The target is a nuclear transport factor 2 family protein from Mycobacteriaceae.

Target sequence: MGPEPRAAQDVARDRCQADVRKQLASPDSAQLPGVRSVAGTLETDGQDMFPLMMDEPLKGVDRSRITVWNVSGTIDAKAEAGGTIHDPFTCRAYFVDGNLADTLVLFDHAH

Starting nanobody (the binder), numbered sequentially rather than by an antibody scheme: QVQLQESGGGLVQPGGSLRLSCAASGTDYRHNNRGWYRQAPGKERELVASILYRFGTFYAESVEGRFTISRDNVKNTLYLQMNSLKPEDTAMYYCRDQNFKSWGQGTQVTVSS

Computed backbone of the complex, before any changes:
Amino acid sequence: MGPEPRAAQDVARDRCQADVRKQLASPDSAQLPGVRSVAGTLETDGQDMFPLMMDEPLKGVDRSRITVWNVSGTIDAKAEAGGTIHDPFTCRAYFVDGNLADTLVLFDHAH
Amino acid sequence: QVQLQESGGGLVQPGGSLRLSCAASGTDYRHNNRGWYRQAPGKERELVASILYRFGTFYAESVEGRFTISRDNVKNTLYLQMNSLKPEDTAMYYCRDQNFKSWGQGTQVTVSS
């Protein structure tokens, strides 16, 4: 086996970290400890993608062509009021035919 | 954790305009994916317009050209400018934050002749 191609897992991790940071007003202060990636399924991790399917690139895409990677971790950042942010996140990366199509950052608001 | 508060609904004549607002509070996140949904009596809730942080805007076919979604990231507020309103636009309008999976309580829009 030759050099491993850049795995979907690595693409998902990189893009998710960027997208998580961009959710903040001041993304440069953010640190993302504990980032890890786990393959997901549309049965468990596809429930929230429905609004994303209203437009490109996911509109009309057959579910058999979609795969999911979950990228989870914690975002540590400065709050606007002067405290600190310490929030767990899960970023779901949706791939179509092996290419990253979109991500959805989710925050656990129960904690 | 994030709270969404809609306002700006009301009664308007066909052809009229309304501007809906959705203020987000309780969060330091300002660049979330957000959208407006509506639900008419006896119908399922449907997406009307969304604004994705880096991918621009989407509009349902029934409102394209008449409605404009926008946001003010400083105020953490989402807007829906609704022009050329029709009776079929009558519905409860809800704000959604996709990243927190949160809904507002809704604001009623009634378009009557």

All structures and binding effects described here are computed predictions, not measurements.

## Trial 1: R30K, N32S, Q98F

Variant R30K, N32S, Q98F, scored against the target, shows essentially no change in predicted affinity. The starting design has no reliable binding pose, so there are no old contacts to compare. In the variant, CDR1 residue K30 forms a backbone-to-backbone hydrogen bond with target Q23. Binder S32 grazes that same glutamine, and F98 in CDR3 grazes target L106. These light contacts bring no clear advantage, and the starting design remains the incumbent.

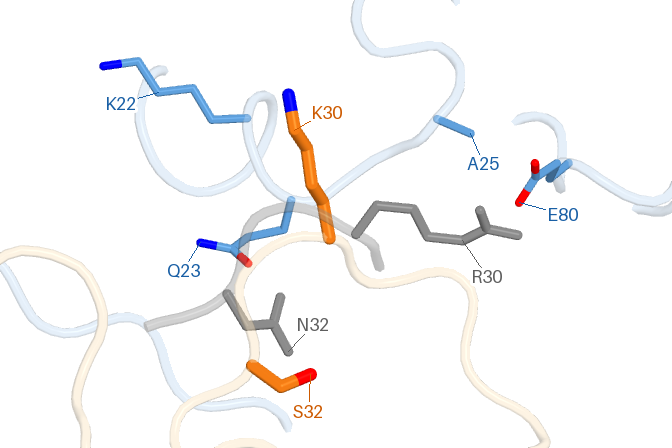
R30K and N32S near target K22, Q23, A25 and E80, with old side chains gray, new ones orange and target residues blue. Only one of the repeated predictions is pictured each time, with dashes for its possible hydrogen bonds; the description keeps to bonds found in a majority of the models.

## Trial 2: Y29V, N32Y

The modelled interaction made by the Y29V, N32Y variant loses strength against the incumbent. CDR1 gives up an aromatic ring at position 29 and gains one at 32. Neither design docks convincingly, so contacts cannot explain the loss.

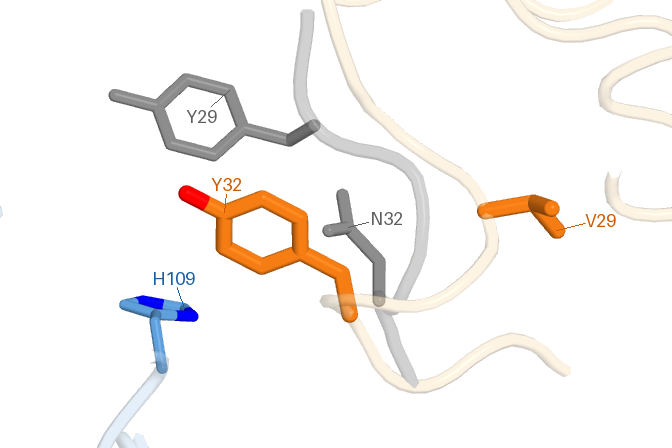
Y29V and N32Y near target H109, with the old binder laid onto the new pose.

## Trial 3: Y29S, N32Q, F100L

At a quick pass, Y29S, N32Q and F100L seem to hurt predicted binding. The edits remove aromatic rings from CDR1 and CDR3 and lengthen the amide at binder position 32. The placement stays uncertain, and the edits are dropped.

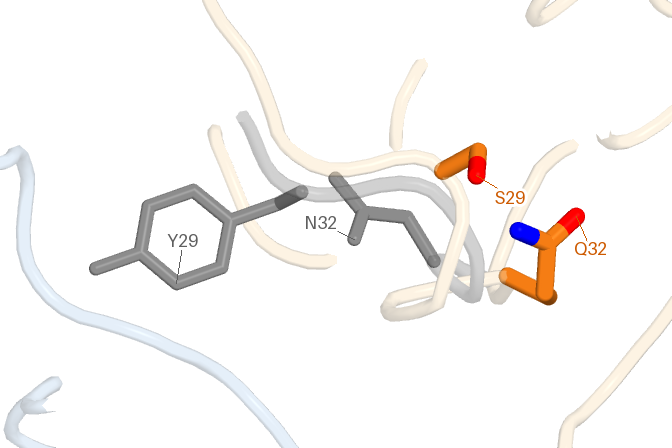
Y29S and N32Q, with the old binder laid onto the new pose and no target residue close enough to draw.

## Trial 4: D28N, R30G, F58L

Variant D28N, R30G, F58L shows a loss in predicted affinity. CDR1 loses an acid and a base, with glycine allowing more backbone freedom, while CDR2 trades a ring for a branched chain. No dependable pose shows which change matters.

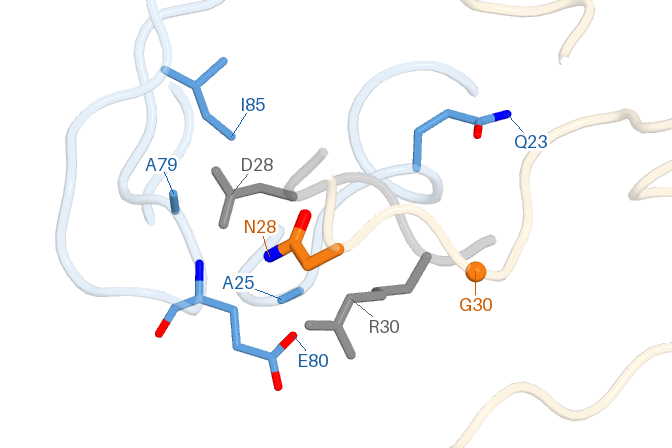
D28N and R30G near target Q23, A25, A79, E80 and I85.

## Trial 5: D28S, R30K, H31L

With D28S, R30K and H31L, the computed interaction is weaker than the incumbent's. These CDR1 edits remove an acid, swap one base for another and replace a polar ring with a hydrophobic chain. The binding mode is again unresolved, and the starting design stays.

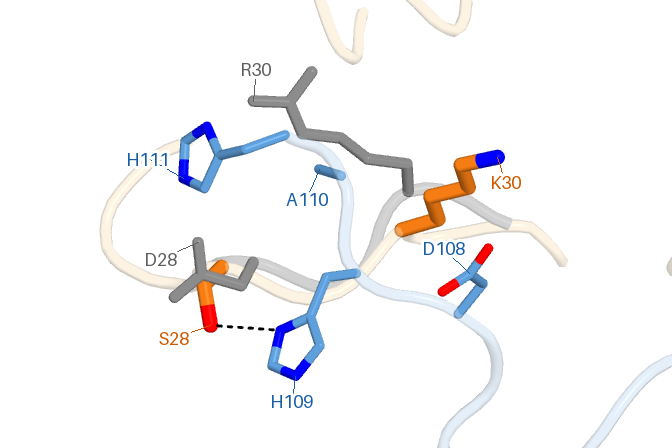
D28S and R30K near target D108, H109, A110 and H111, with the old binder laid onto the new pose.

## Trial 6: Y53W, Q98F, N99V

Y53W, Q98F and N99V together seem to hurt modelled binding. CDR2 gets a larger ring, and two CDR3 amides become hydrophobic. Nonpolar surface generally pays off only when it is buried against a matching patch, and no trustworthy pose shows that happening here.

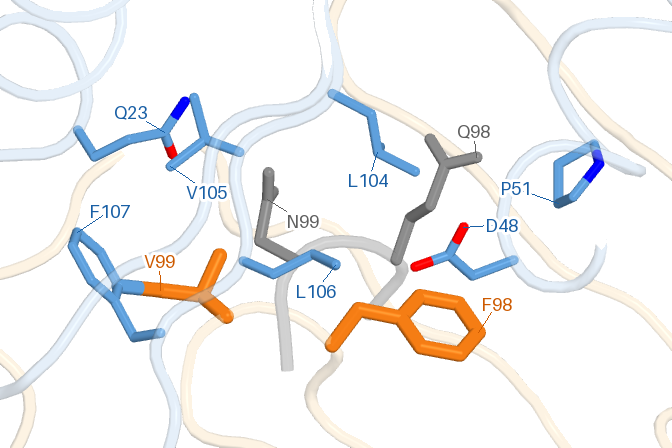
N99V and Q98F near target Q23, P51, L104, V105, L106 and F107.

## Trial 7: Y29I, N32S, R54F

Scored against the target, variant Y29I, N32S, R54F loses predicted affinity. CDR1 gives up its tyrosine and an amide, and CDR2 exchanges a positive charge for a ring. With the pose still unsettled, the cause is unknown. The incumbent is unchanged.

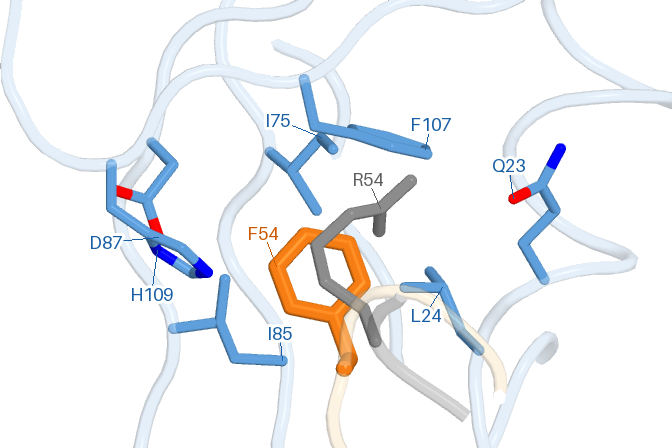
R54F near target Q23, L24, I75, I85, D87 and F107, with the old binder laid onto the new pose.

## Trial 8: L52R, K101D

The interaction made by the L52R, K101D variant gains a great deal of predicted strength over the incumbent. A defined pose now appears, in which CDR2 residue R52 forms a salt bridge with target D102. Arginine suits this spot because its long, positively charged side chain can pair with a carboxylate, which leucine cannot do.

Binder D101, in CDR3, has no persistent target contact. The salt bridge is therefore the likelier explanation, although the charge reversal at 101 could act indirectly. Both edits are carried forward in the new incumbent.

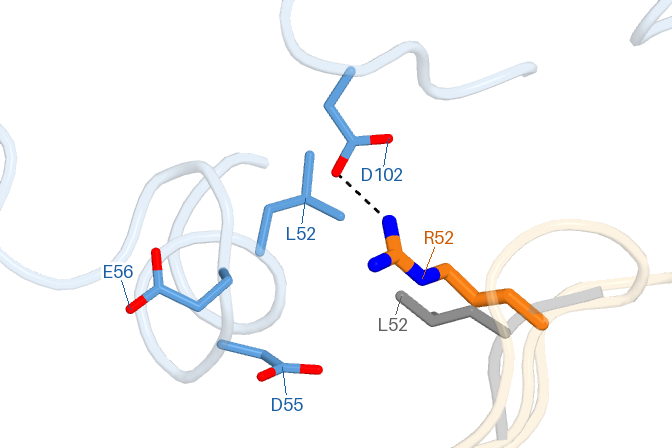
L52R near target L52, D55, E56 and D102.

## Trial 9: D28S, F58N, N99Q

On a quick pass, D28S, F58N and N99Q seem to hurt predicted binding badly. In the incumbent, binder D28 lies against target A79, E80 and I85, and hydrogen-bonds to the E80 backbone despite their like charges. Binder F58 rests on target M54 and D55. Binder N99 hydrogen-bonds to the backbones of target V105 and F107.

The variant has no credible pose. With all three CDRs changed at once, no single edit can be blamed, and the incumbent stays.

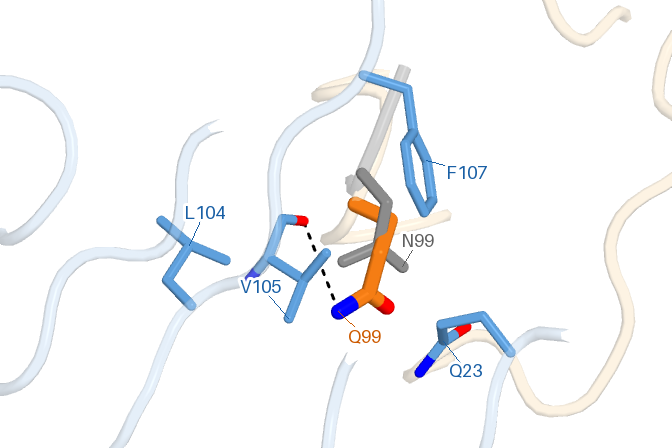
N99Q near target Q23, L104, V105 and F107.

## Trial 10: D28S, Y29F, Y53G

Variant D28S, Y29F, Y53G shows a large loss in computed affinity. Binder S28 only brushes target A79 and I85, and the bond to target E80 disappears. Binder F29 still lies among hydrophobic residues, target L24, I75, I85 and F107, but lacks the hydroxyl through which Y29 bonds to target D87.

In CDR2, G53 gives up a faint contact with target K22, and binder H31 also loses its bond to the K22 backbone. A loosened CDR1 is a plausible cause, and the edits are discarded.

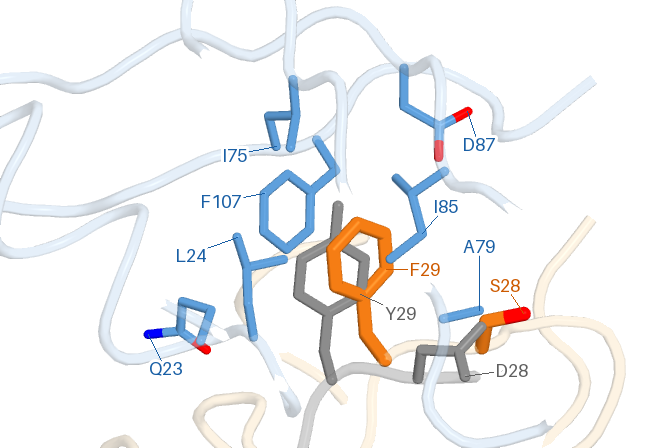
Y29F and D28S near target Q23, L24, I75, A79, I85, D87 and F107.

## Trial 11: R54L, Q98R, F100W

The modelled interaction of the R54L, Q98R, F100W variant loses strength against the incumbent. Binder L54 forfeits the arginine's salt bridge with target D19 and only skims target R15 and T103. Binder R98 gains salt bridges with target D55 and D102 and keeps the glutamine's contact with target L104, but loses target P51. Binder W100 meets target F107 much as F100 does.

New salt bridges do not guarantee a gain. R98 may compete with binder R52 for the same acid, or the lost bridge may matter more. The incumbent stands.

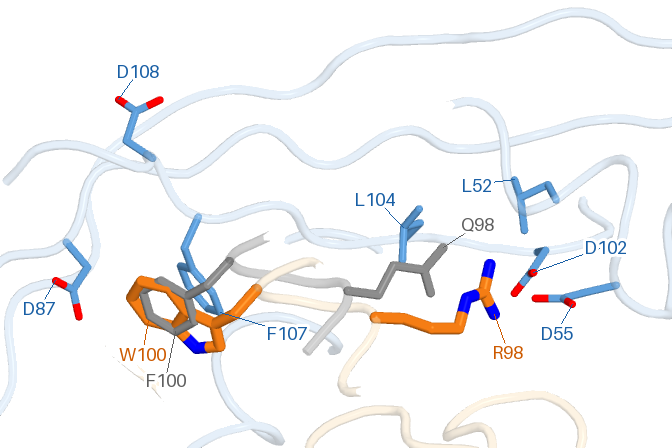
Q98R and F100W near target L52, D55, D87, D102, L104, F107 and D108.

## Trial 12: F58Y, N99K

F58Y and N99K seem to hurt predicted binding severely. The pose becomes unreliable, taking with it the contacts of binder F58 with target M54 and D55, and of binder N99 with target V105 and F107. A charged lysine may be a poor substitute for a neutral amide beside this hydrophobic stretch, though the added hydroxyl at 58 could also contribute. Neither edit is kept.

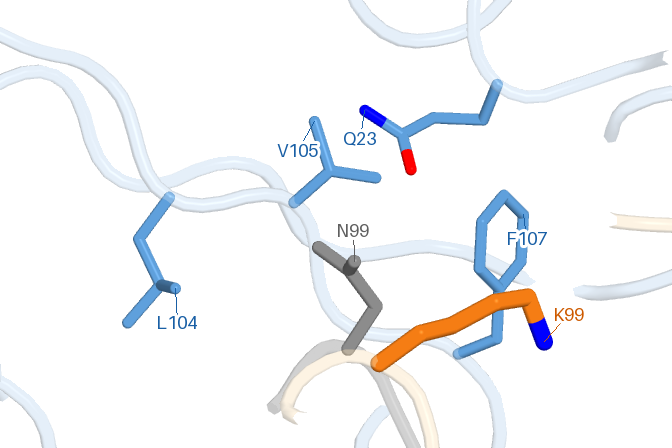
N99K near target Q23, L104, V105 and F107.

## Trial 13: H31L, N33Y, N99Q

Variant H31L, N33Y, N99Q, scored against the target, shows a gain in predicted affinity. In CDR1, N33 scarcely reaches target L104, whereas the larger Y33 covers the hydrophobic patch of target P51, L52 and L104. In CDR3, Q99 retains the bonds to the target V105 and F107 backbones. One methylene longer than asparagine, it also presses against V105 and hydrogen-bonds to target Q23.

Binder L31 loses the histidine's bonds to target K22 and Q23, but neighbouring R30 picks up bonds to both. Binder Y29 gains contact with target I75, while binder D28 leaves the like-charged target E80.

Better filling at 33 and 99 probably helps, though no edit is isolated. N99Q also belongs to the losing variant of trial 9, so an edit's company matters. This variant becomes the incumbent.

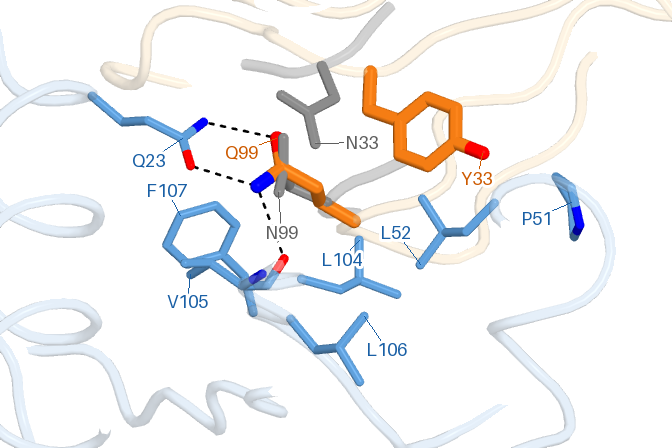
N99Q and N33Y near target Q23, P51, L52, L104, V105, L106 and F107.

## Trial 14: R30V, F100R, D101Y

With R30V, F100R and D101Y, the predicted interaction is far weaker than the incumbent's. Binder V30 keeps the backbone-to-backbone bond with target Q23 but loses the arginine's other bonding to Q23 and to the target K22 backbone. Binder R100 gives up the phenylalanine's contact with target F107 and just grazes target P51. Binder Y101 now lies against P51, where the aspartate has no steady partner.

The pose shifts, separating binder D28 from target A79 and I85, and binder Y33 from target L52. Binder Y29, N32 and Y53 gain contacts, but these apparently do not compensate. The edits are dropped.

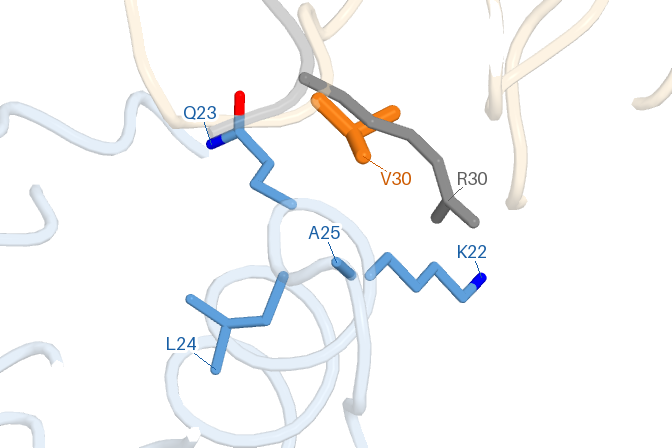
R30V near target K22, Q23, L24 and A25.

## Trial 15: R30K, F58N, Q98I

At a quick pass, R30K, F58N and Q98I seem to help predicted binding. Binder K30 preserves the arginine's contacts with target K22 and Q23. Binder N58 replaces the ring's contact with target M54 by a hydrogen bond to that residue's backbone, and stays against target D55. Binder I98 trades the glutamine's bond to the target D48 backbone for hydrophobic contact with target F50 and P51.

Nearby, binder Y33 gains a hydrogen bond to target D55, and framework Y37 both contacts target M49 and bonds to its backbone. Binder Y33 loses target L52, and binder F55 loses target D102. The gain plausibly comes from a closer fit along the target's 49 to 55 segment, without a single edit to credit. All three edits enter the new incumbent.

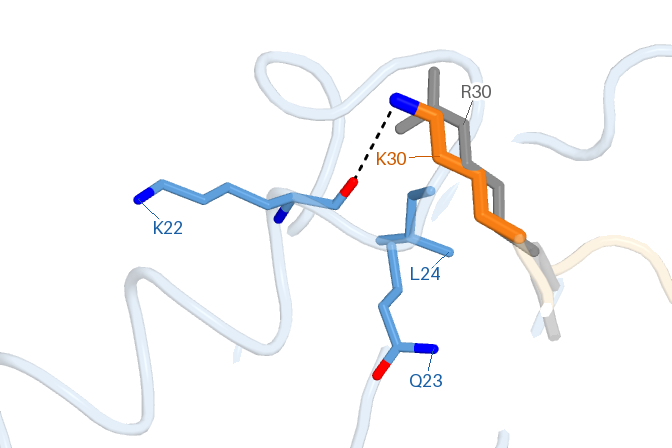
R30K near target K22, Q23 and L24.

## Trial 16: D28S, N32A, G56S

Variant D28S, N32A, G56S shows a large drop in predicted affinity. Binder S28 keeps target I85 but loses A79. Binder A32 meets target Q23 as the asparagine does, and S56 in CDR2 adds only a glancing contact with target D55.

The larger changes lie elsewhere: binder K30, Y33 and Y37 lose their hydrogen bonds to target K22, D55 and M49, respectively. The edited residues may help position the loops, a role that direct contacts would not reveal. The incumbent is retained.

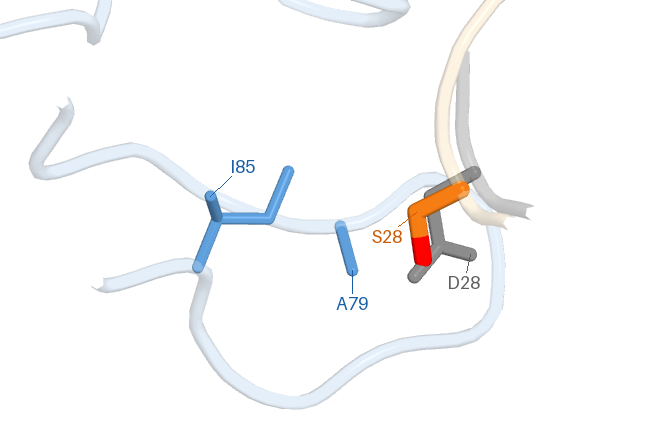
D28S near target A79 and I85.

## Trial 17: D28A, N58F, Q99N

The computed interaction of the D28A, N58F, Q99N variant loses much of the incumbent's strength. Binder A28 keeps target I85 but not A79. Returning to F58 restores nonpolar contact with target M54 at the cost of the backbone bond. The shorter binder N99 keeps its backbone partners but no longer bonds to target Q23 or presses against V105.

Binder K30 loses its bond to target K22, and binder Y33 slips from target P51 and D55 toward L52. A new bond from binder N32 to target Q23 seems insufficient to offset these losses, and the edits are discarded.

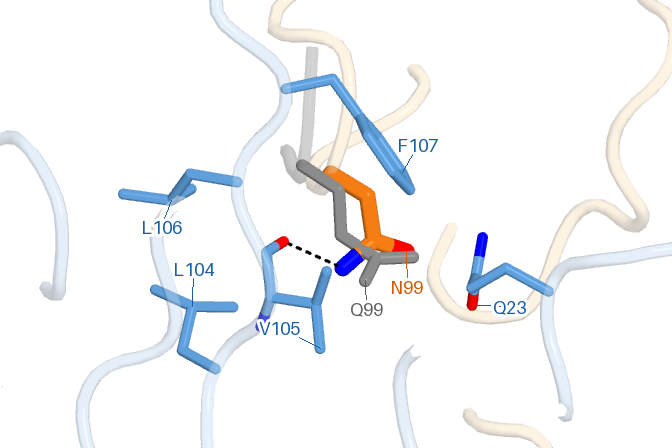
Q99N near target Q23, L104, V105, L106 and F107.

## What the target wants

The best design overall comes from trial 15 and carries R30K, H31L, N33Y, L52R, F58N, Q98I, N99Q and K101D. It is predicted to bind far better than the start, with moderate confidence in the modelled interface.

Final sequence: QVQLQESGGGLVQPGGSLRLSCAASGTDYKLNYRGWYRQAPGKERELVASIRYRFGTNYAESVEGRFTISRDNVKNTLYLQMNSLKPEDTAMYYCRDIQFDSWGQGTQVTVSS

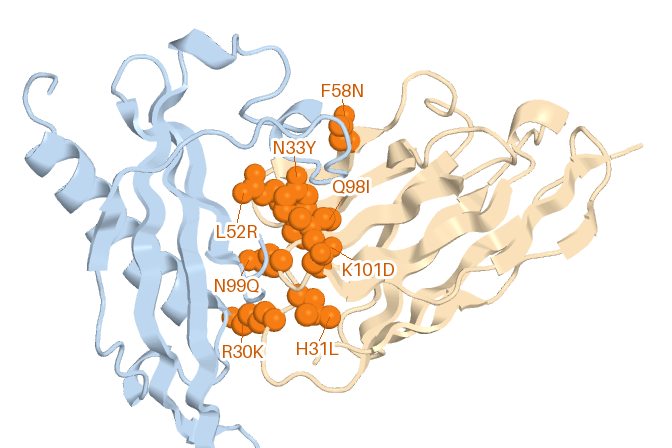
The final complex, with the target pale blue, the binder pale orange and side chains that differ from the start as orange spheres.

In CDR1, the predictions favor aspartate at 28, beside target A79 and I85. Every variant replacing it fares worse, though always with other edits and for no clear chemical reason. They favor tyrosine at 29, offering a ring to target L24, I75 and F107 and a hydroxyl to D87. A long basic residue at 30 holds target K22 and Q23, and tyrosine at 33 covers target P51 and L104 while bonding to D55.

In CDR2, they favor arginine at 52, paired with target D102 and bonded to the E56 and T103 backbones. A small amide at 58 suits the target M54 backbone.

In CDR3, they favor isoleucine at 98 against target F50 and P51, glutamine at 99 linking target Q23 to V105 and F107, and phenylalanine at 100 against F107. Framework Y37, R45 and W103 gather around target M49.

The predictions argue against removing the hydroxyl at binder 29, shortening 30 or placing positive charges at 98 to 100, although each lesson rests on combined edits. Like charges persist between binder R54 and target R15, and between binder D101 and target D108, but variants replacing those binder residues bring no predicted gain.